Designing a minibinder for a helix-turn-helix protein

The target is a helix-turn-helix protein from Posidoniimonas corsicana.

Target sequence: MAREAEMDEQEAAFADKVRQLMQEQGKSQIELGEQMGVSQSAISNMLSRKCRPQRRTIDRAAEALGVPPTDLWPSYCSDDDSE

Starting minibinder: SEKKIIEKVTDKLKKITKKAKKELEKKGLSENKIEDKLENIAKDFAEKQKKKYAKSKKLSKAFNVIFNYIDITIGSADDKVFKNMKKDALAALN

Folding the sequences together gives this model.
Amino acid sequence: MAREAEMDEQEAAFADKVRQLMQEQGKSQIELGEQMGVSQSAISNMLSRKCRPQRRTIDRAAEALGVPPTDLWPSYCSDDDSE
Amino acid sequence: SEKKIIEKVTDKLKKITKKAKKELEKKGLSENKIEDKLENIAKDFAEKQKKKYAKSKKLSKAFNVIFNYIDITIGSADDKVFKNMKKDALAALN
């Protein structure tokens, strides 16, 4: 239960934070999808699913919303940034 | 049947993705590279299936659902991804 709760927390936090930023910026799902190179329905899926986004999805969403990836995925750790 | 086709496609996609992840981890690739390669593998497989069944409007709707998952989350190779993908793709047939 605790193991799954840890992953569920980050998954829920991702969707919640993306929604919050979209609302603050007045950005629609269609606009976010265009900026991320995916369809509006993929954005709807992303926001309605408790599924782990792949790293590229986190990166693209962060870029489109103008925030660092750690704002969307708190445990985000760049494998290639220490160098 | 269309239902059986989607079940076979999503089950095969799960097997291909998990097998490839295991093999790529043995090679010592970073998670970023593994996820990129898994996304490409999944897209190639799903595109071939979509082309094979292009005449079916119902199957095309289901494949669009599968592509949505590939675009967002396939690289995580999470069991929840494949379970939800199958469920939603089957629902799209109706």
């Amino acid at each position: 239960m605790a193991r799954e709760a840890e992953m569920d927390e980050q998954e829920a936090a991702f969707a919640d934070k993306v929604r919050q930023l979209m609302q603050e910026q007045g950005k629609s799902q269609i606009e976010l999808g265009e900026q991320m190179g995916v369809s509006q329905s993929a954005i709807s899926n992303m926001l309605s699913r408790k599924c782990r986004p792949q790293r590229r999805t986190i990166d693209r969403a962060a870029e489109a919303l103008g925030v660092p990836p750690t704002d969307l995925w708190p445990s985000y750790c760049s494998d290639d940034d220490s160098e | 049947s269309e239902k059986k086709i989607i079940e076979k496609v999503t089950d095969k996609l799960k097997k291909i993705t998990k097998k490839a992840k295991k093999e790529l981890e043995k090679k010592g690739l970073s998670e970023n590279k593994i996820e990129d390669k898994l996304e490409n593998i999944a897209k190639d497989f799903a595109e071939k299936q979509k082309k094979k069944y292009a005449k079916s409007k119902k199957l095309s709707k289901a494949f669009n659902v599968i592509f949505n998952y590939i675009d967002i989350t396939i690289g995580s190779a999470d069991d929840k991804v494949f379970k939800n993908m199958k469920k939603d793709a089957l629902a799209a047939l109706n």

Nothing here was tested at the bench: the structures and all effects on binding are a model's predictions.

1. The first candidate carries N68K and I70N, both in the binder's third helix, and is predicted to destabilize the complex. In the parent, meaning the best design so far, N68 hydrogen-bonds to target S41 and rests against A42, while the backbone of I70 bonds to target Q54. The candidate has no reliable docked structure. A long, charged lysine may fit poorly where asparagine sat, but either mutation could be responsible.

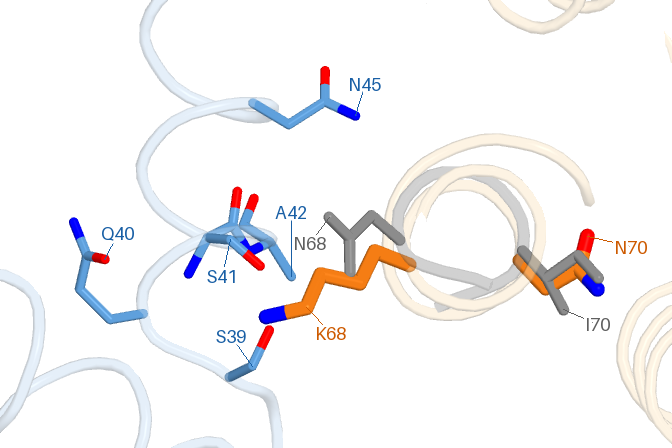
N68K and I70N, overlaid on the parent's pose near target S41, A42 and N45, with old side chains gray, new ones orange and target residues blue. Here and below, any dashes link polar atoms that lie close in one sampled model; some don't hold up in repeat predictions, and the text doesn't count them.

2. With E35N in helix 2 and N68L in helix 3, the binder is less likely to bind, by the model. The parent's E35 hydrogen-bonds to the backbone of target R55. Leucine at 68 is close to asparagine in size but cannot make its hydrogen bond to target S41. That may matter, though the model again fails to place the binder with any certainty.

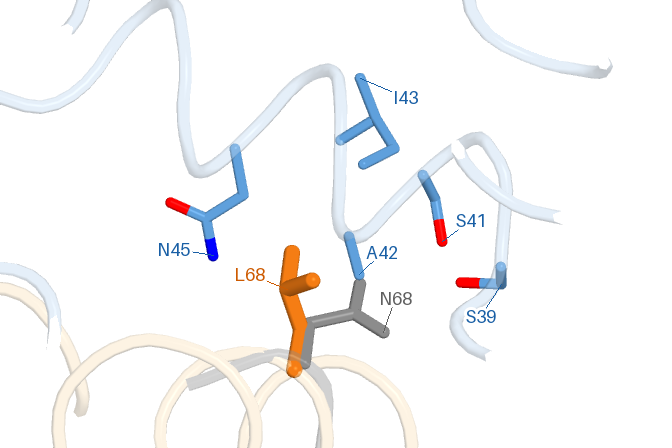
N68L, overlaid on the parent's pose beside target S41, A42 and N45.

3. The pair I72Y and G75Y, in helix 3, is predicted to be damaging. Binder I72 nestles among target A42, M46 and T57, and the backbones of both I72 and G75 bond to target Q54. No dependable pose emerges with the tyrosines, perhaps because this close approach leaves too little room for the rings.

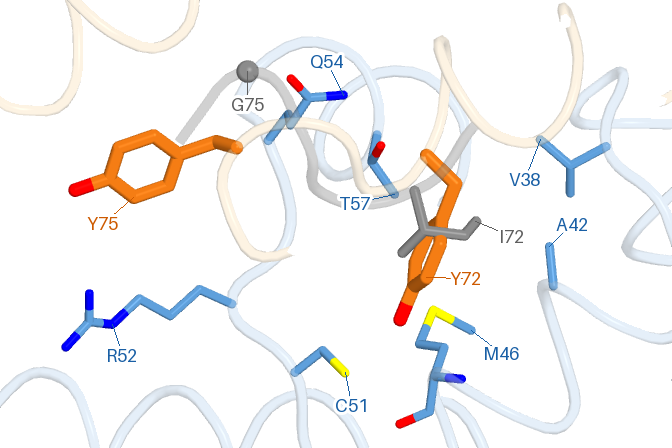
I72Y and G75Y with target A42, M46, Q54 and T57.

4. E35R and E39Y, both in helix 2, are predicted to destabilize the complex. The parent's glutamates face a basic stretch of the target: E35 bonds to the backbone of R55, and E39 bonds to Q54 and forms a salt bridge with R56. Arginine at 35 might be repelled here, but the docking is too uncertain to show it.

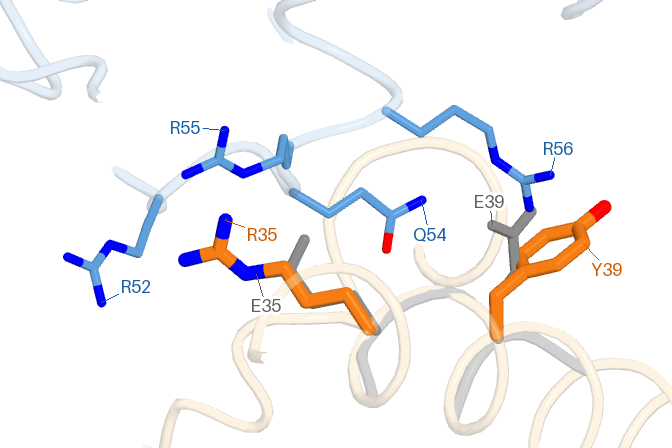
E35R and E39Y, overlaid on the parent's pose near target Q54, R55 and R56.

5. E31L with E39D, again in helix 2, is predicted to be tolerated, with no clear change. Binder residue 31 makes no lasting contact in either form. The shorter D39 gives up the hydrogen bond to target Q54 but keeps the salt bridge and lies against R56, which suggests that the side-chain bond to Q54 is dispensable. The starting design remains the parent.

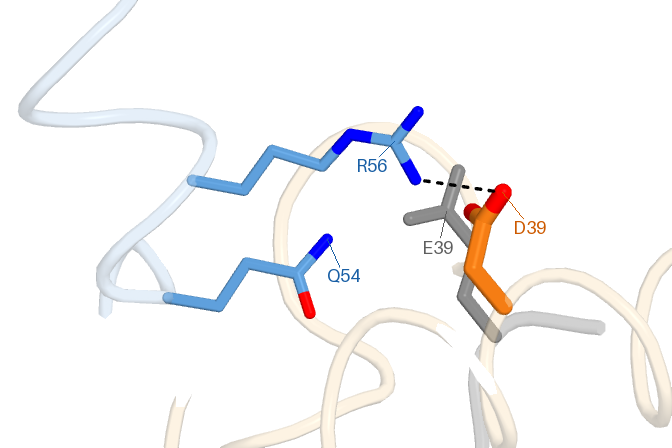
E39D beside target Q54 and R56.

6. E39F in helix 2 and N84F in helix 4 are predicted to stabilize the complex greatly. F39 trades the glutamate's polar bonds for packing against target R56. Where N84 only grazed target C51, F84 lies against both C51 and R49, and binder I72 now reaches target V38 too. Aromatic rings can pack well along arginine side chains, a plausible source of the gain, although we cannot divide the credit between them. This candidate becomes the parent.

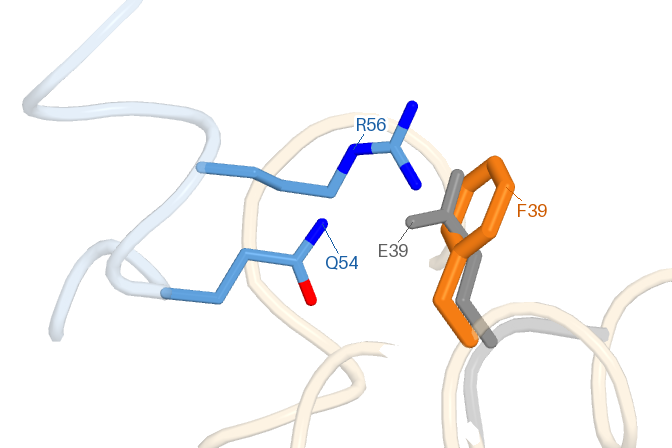
E39F beside target Q54 and R56.

7. T73I in helix 3 together with F84W is predicted to be severely damaging. The parent's T73 touches target C51 and hydrogen-bonds to the backbone of R52, with F84 also against C51. Isoleucine has no hydroxyl, and tryptophan needs more room than phenylalanine. Either could upset this patch, but the model offers no trustworthy pose to inspect.

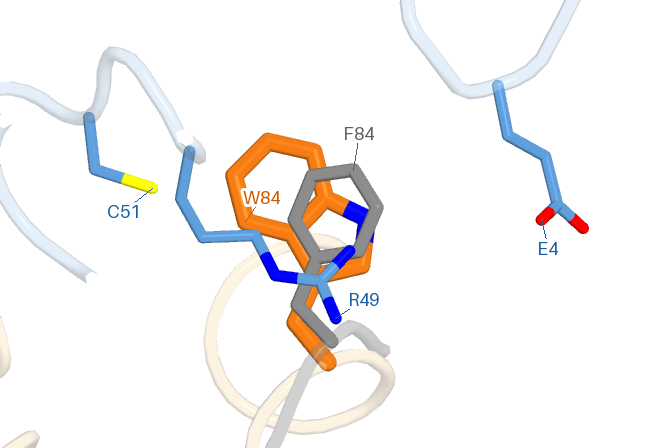
F84W near target R49 and C51.

8. The candidate with S30H, in the loop before helix 2, and G75Y is less likely to bind, by the model. Neither serine nor histidine at 30 holds on to the target. Y75 merely brushes target Q54, and the backbone bonds from binder residues 74 and 75 to Q54 disappear. Tyrosine at 75 has now fared poorly with different partners, hinting that glycine permits a closer approach.

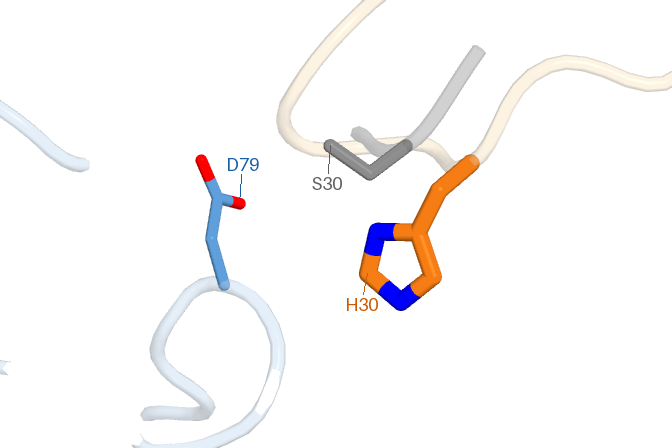
S30H near target D79.

9. S76Y in helix 3 and K80I in helix 4 are predicted to destabilize the complex. Y76 expands the serine's contact with target R52 into hydrogen bonds and packing along R52 to Q54. I80, however, loses everything the lysine had: a salt bridge to target E11, a bond to the K50 backbone and contact with C51. Binder F84 also slips off target R49. These losses may outweigh what the tyrosine adds.

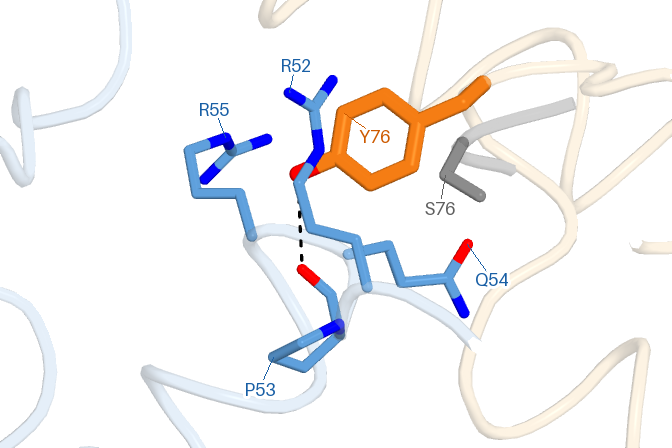
S76Y alongside target R52, P53 and Q54.

10. By the model, E35D with D78L, in the loop after helix 3, makes the binder far less likely to bind. D35 still bonds to the backbone of target R55 but no longer lies against Q54. L78 removes a negative charge near target E11, which looks helpful, yet makes no stable contact itself. Meanwhile, the backbones of binder I74 and G75 let go of Q54. That may contribute, but the contacts do not fully explain so large a drop.

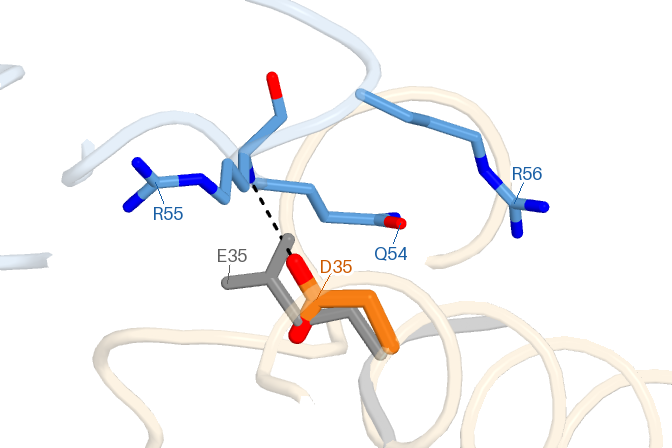
E35D near target Q54, R55 and R56, with the parent overlaid on the new pose.

11. F84L and D88Y, both in helix 4, are predicted to be damaging. Leucine only skims target C51 and misses R49, where the phenylalanine covered both. Y88 does lean on R49, but at the price of the aspartate's salt bridge. The target's R49 may be better served by a ring at 84 and an acid at 88.

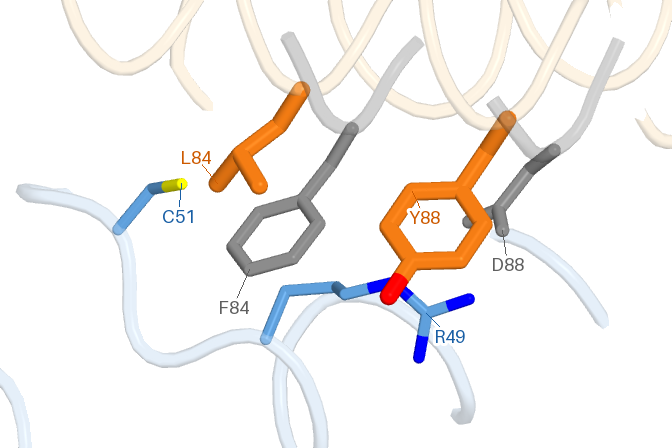
F84L and D88Y with target R49 and C51.

12. The combination of D71E in helix 3 and F84I is predicted to destabilize the complex. E71 keeps the aspartate's contacts with target V38 and Q54, and adds salt bridges to R56 and R60. I84 moves off target R49 and C51 onto K50, while binder I72 loses target V38 and binder I74 loses Q54. The new salt bridges apparently cannot make up for the looser fit.

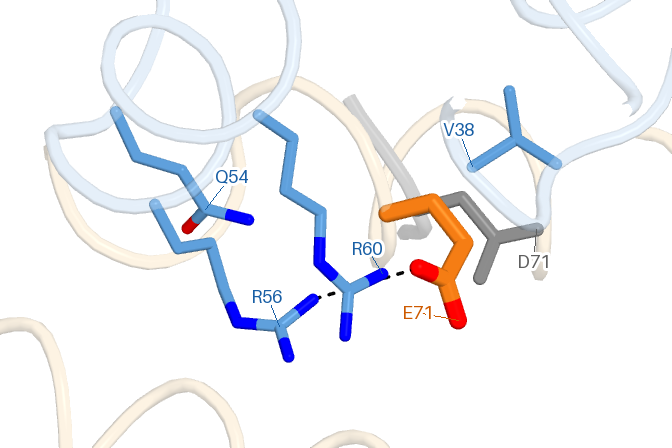
D71E among target V38, Q54, R56 and R60.

13. S30R with T73Y is predicted to be advantageous. R30 comes just within reach of target D79, in the acidic tail. Y73 gives up the threonine's hydrogen bond but spreads across target C51, R52 and P53, and binder S76 picks up a bond to the R52 backbone. Broader coverage of this loop and attraction to the tail could both help. We carry both mutations forward.

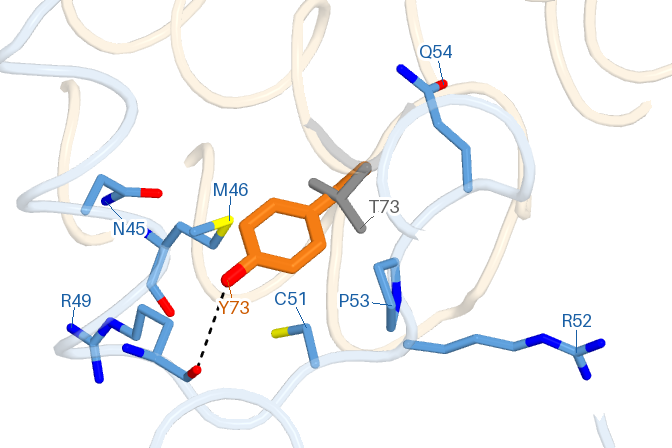
T73Y beside target C51, R52 and P53.

14. R30P and Y69F, the latter in helix 3, are predicted to leave the complex about as stable. Proline, like arginine, has only a glancing contact with target D79. F69 cannot make the tyrosine's hydrogen bond to target N45, but still packs there and also against R49. Neither the charge at 30 nor the hydroxyl at 69 looks essential. The parent stays.

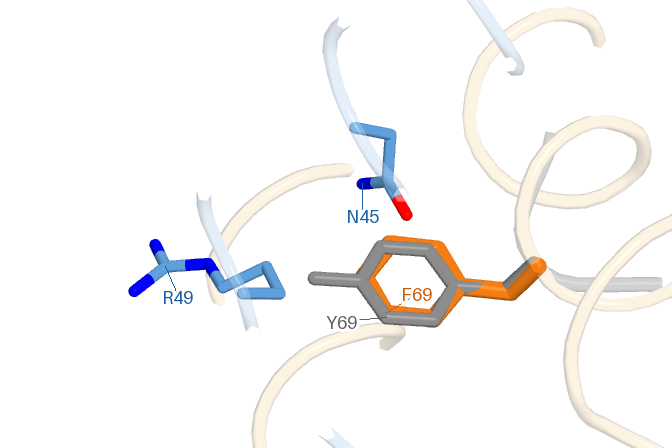
Y69F beside target N45 and R49.

15. E35S and Y73N together are predicted to stabilize the complex. The small S35 retains the hydrogen bond to the backbone of target R55. N73 exchanges the ring's packing for hydrogen bonds to the backbone of target C51 and R52, and binder N68 gains one to the A42 backbone. Short polar side chains seem well matched to these exposed backbone groups, though neither mutation is tested alone. This is our new parent.

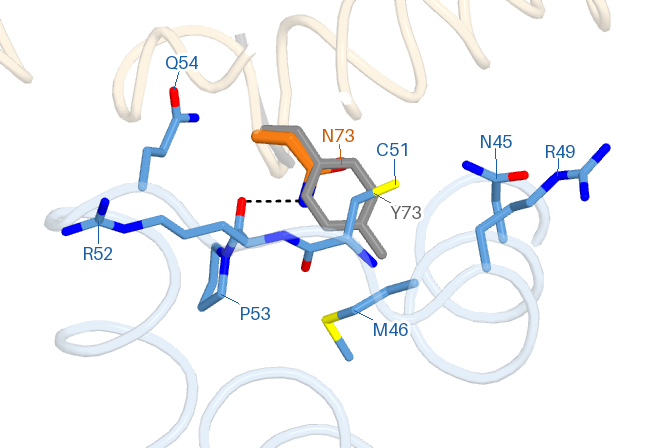
Y73N beside target C51, R52 and P53.

16. N73T and F84N, which restore the starting residues at both positions, are predicted to destabilize the complex sharply. T73 bonds to the backbone of target R52 but no longer to that of C51. N84 finds the target's K50 backbone but abandons the packing on R49 and C51, and binder I72 loses target V38. Since threonine at 73 served in candidate 6, losing the ring is the likelier cause, though this remains an inference.

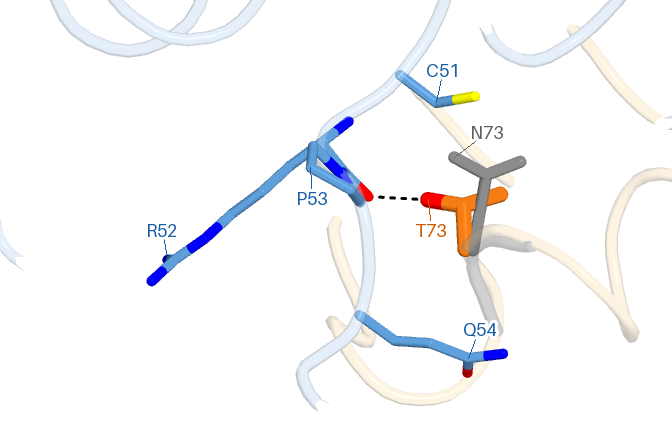
N73T beside target C51, R52 and P53.

17. K33R in helix 2 with D71Y is predicted to be tolerated, with no clear gain. Binder residue 33 only flits along the target's acidic tail in either form. Y71 preserves the packing on target V38 and the backbone bond to Q54, and its backbone also reaches T57. These contacts evidently do not require an acidic side chain. Neither mutation is kept.

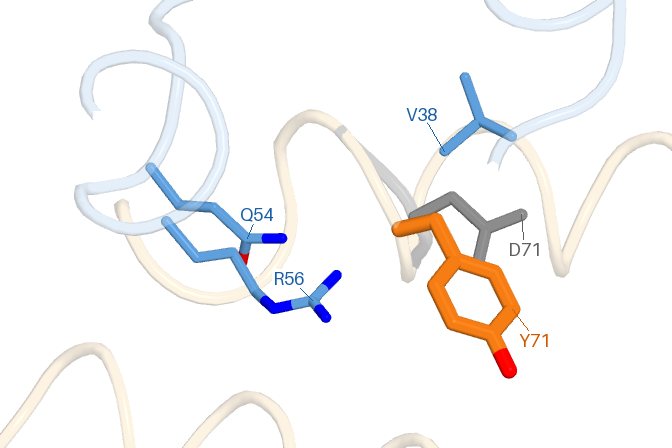
D71Y among target V38, Q54 and R56.

The best design overall is candidate 15, which differs from the start by S30R, E35S, E39F, T73N and N84F. It is far more likely to bind, by the model, and its interface is predicted with confidence.

Final minibinder: SEKKIIEKVTDKLKKITKKAKKELEKKGLRENKISDKLFNIAKDFAEKQKKKYAKSKKLSKAFNVIFNYIDINIGSADDKVFKFMKKDALAALN

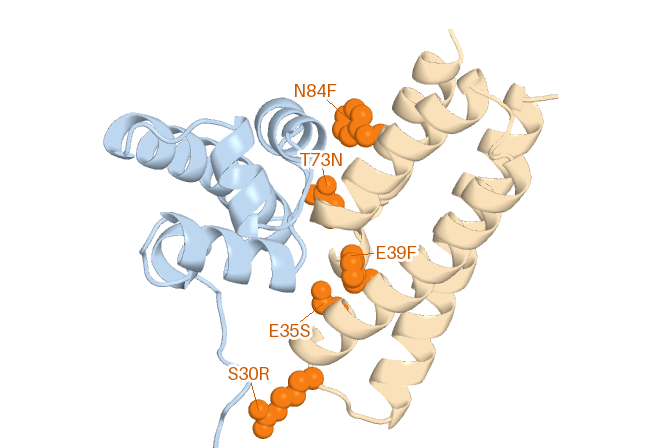
The whole final complex, with the target pale blue, the binder pale orange and the side chains that differ from the start as orange spheres.

So what does this target want? At the center, the predictions favor a close fit of binder residues 70 to 75, whose backbone bonds to target Q54. I72 supplies a branched hydrophobic side chain for target V38, A42, M46 and T57, glycine keeps position 75 small, and N68 offers an amide to target S41 and A42. At 73 they favor asparagine for the backbone of target C51 and R52, with tyrosine also workable.

On one flank, the predictions favor phenylalanine at 84 against target R49 and C51, with K80 and D88 providing salt bridges to target E11 and R49. On the other, they favor phenylalanine at 39 against target R56 and a small hydrogen-bonding residue at 35 for the R55 backbone. Binder positions 30, 33, 69 and 71 appear more forgiving.

The predictions argue against adding bulk at 72 or 75, replacing N68 or F84, and swapping D78, K80 or D88 for hydrophobic residues. Because the mutations all came in pairs, these preferences are inferred. Throughout, an extra salt bridge or ring does not pay off in the model when the established packing and backbone bonds are lost alongside it.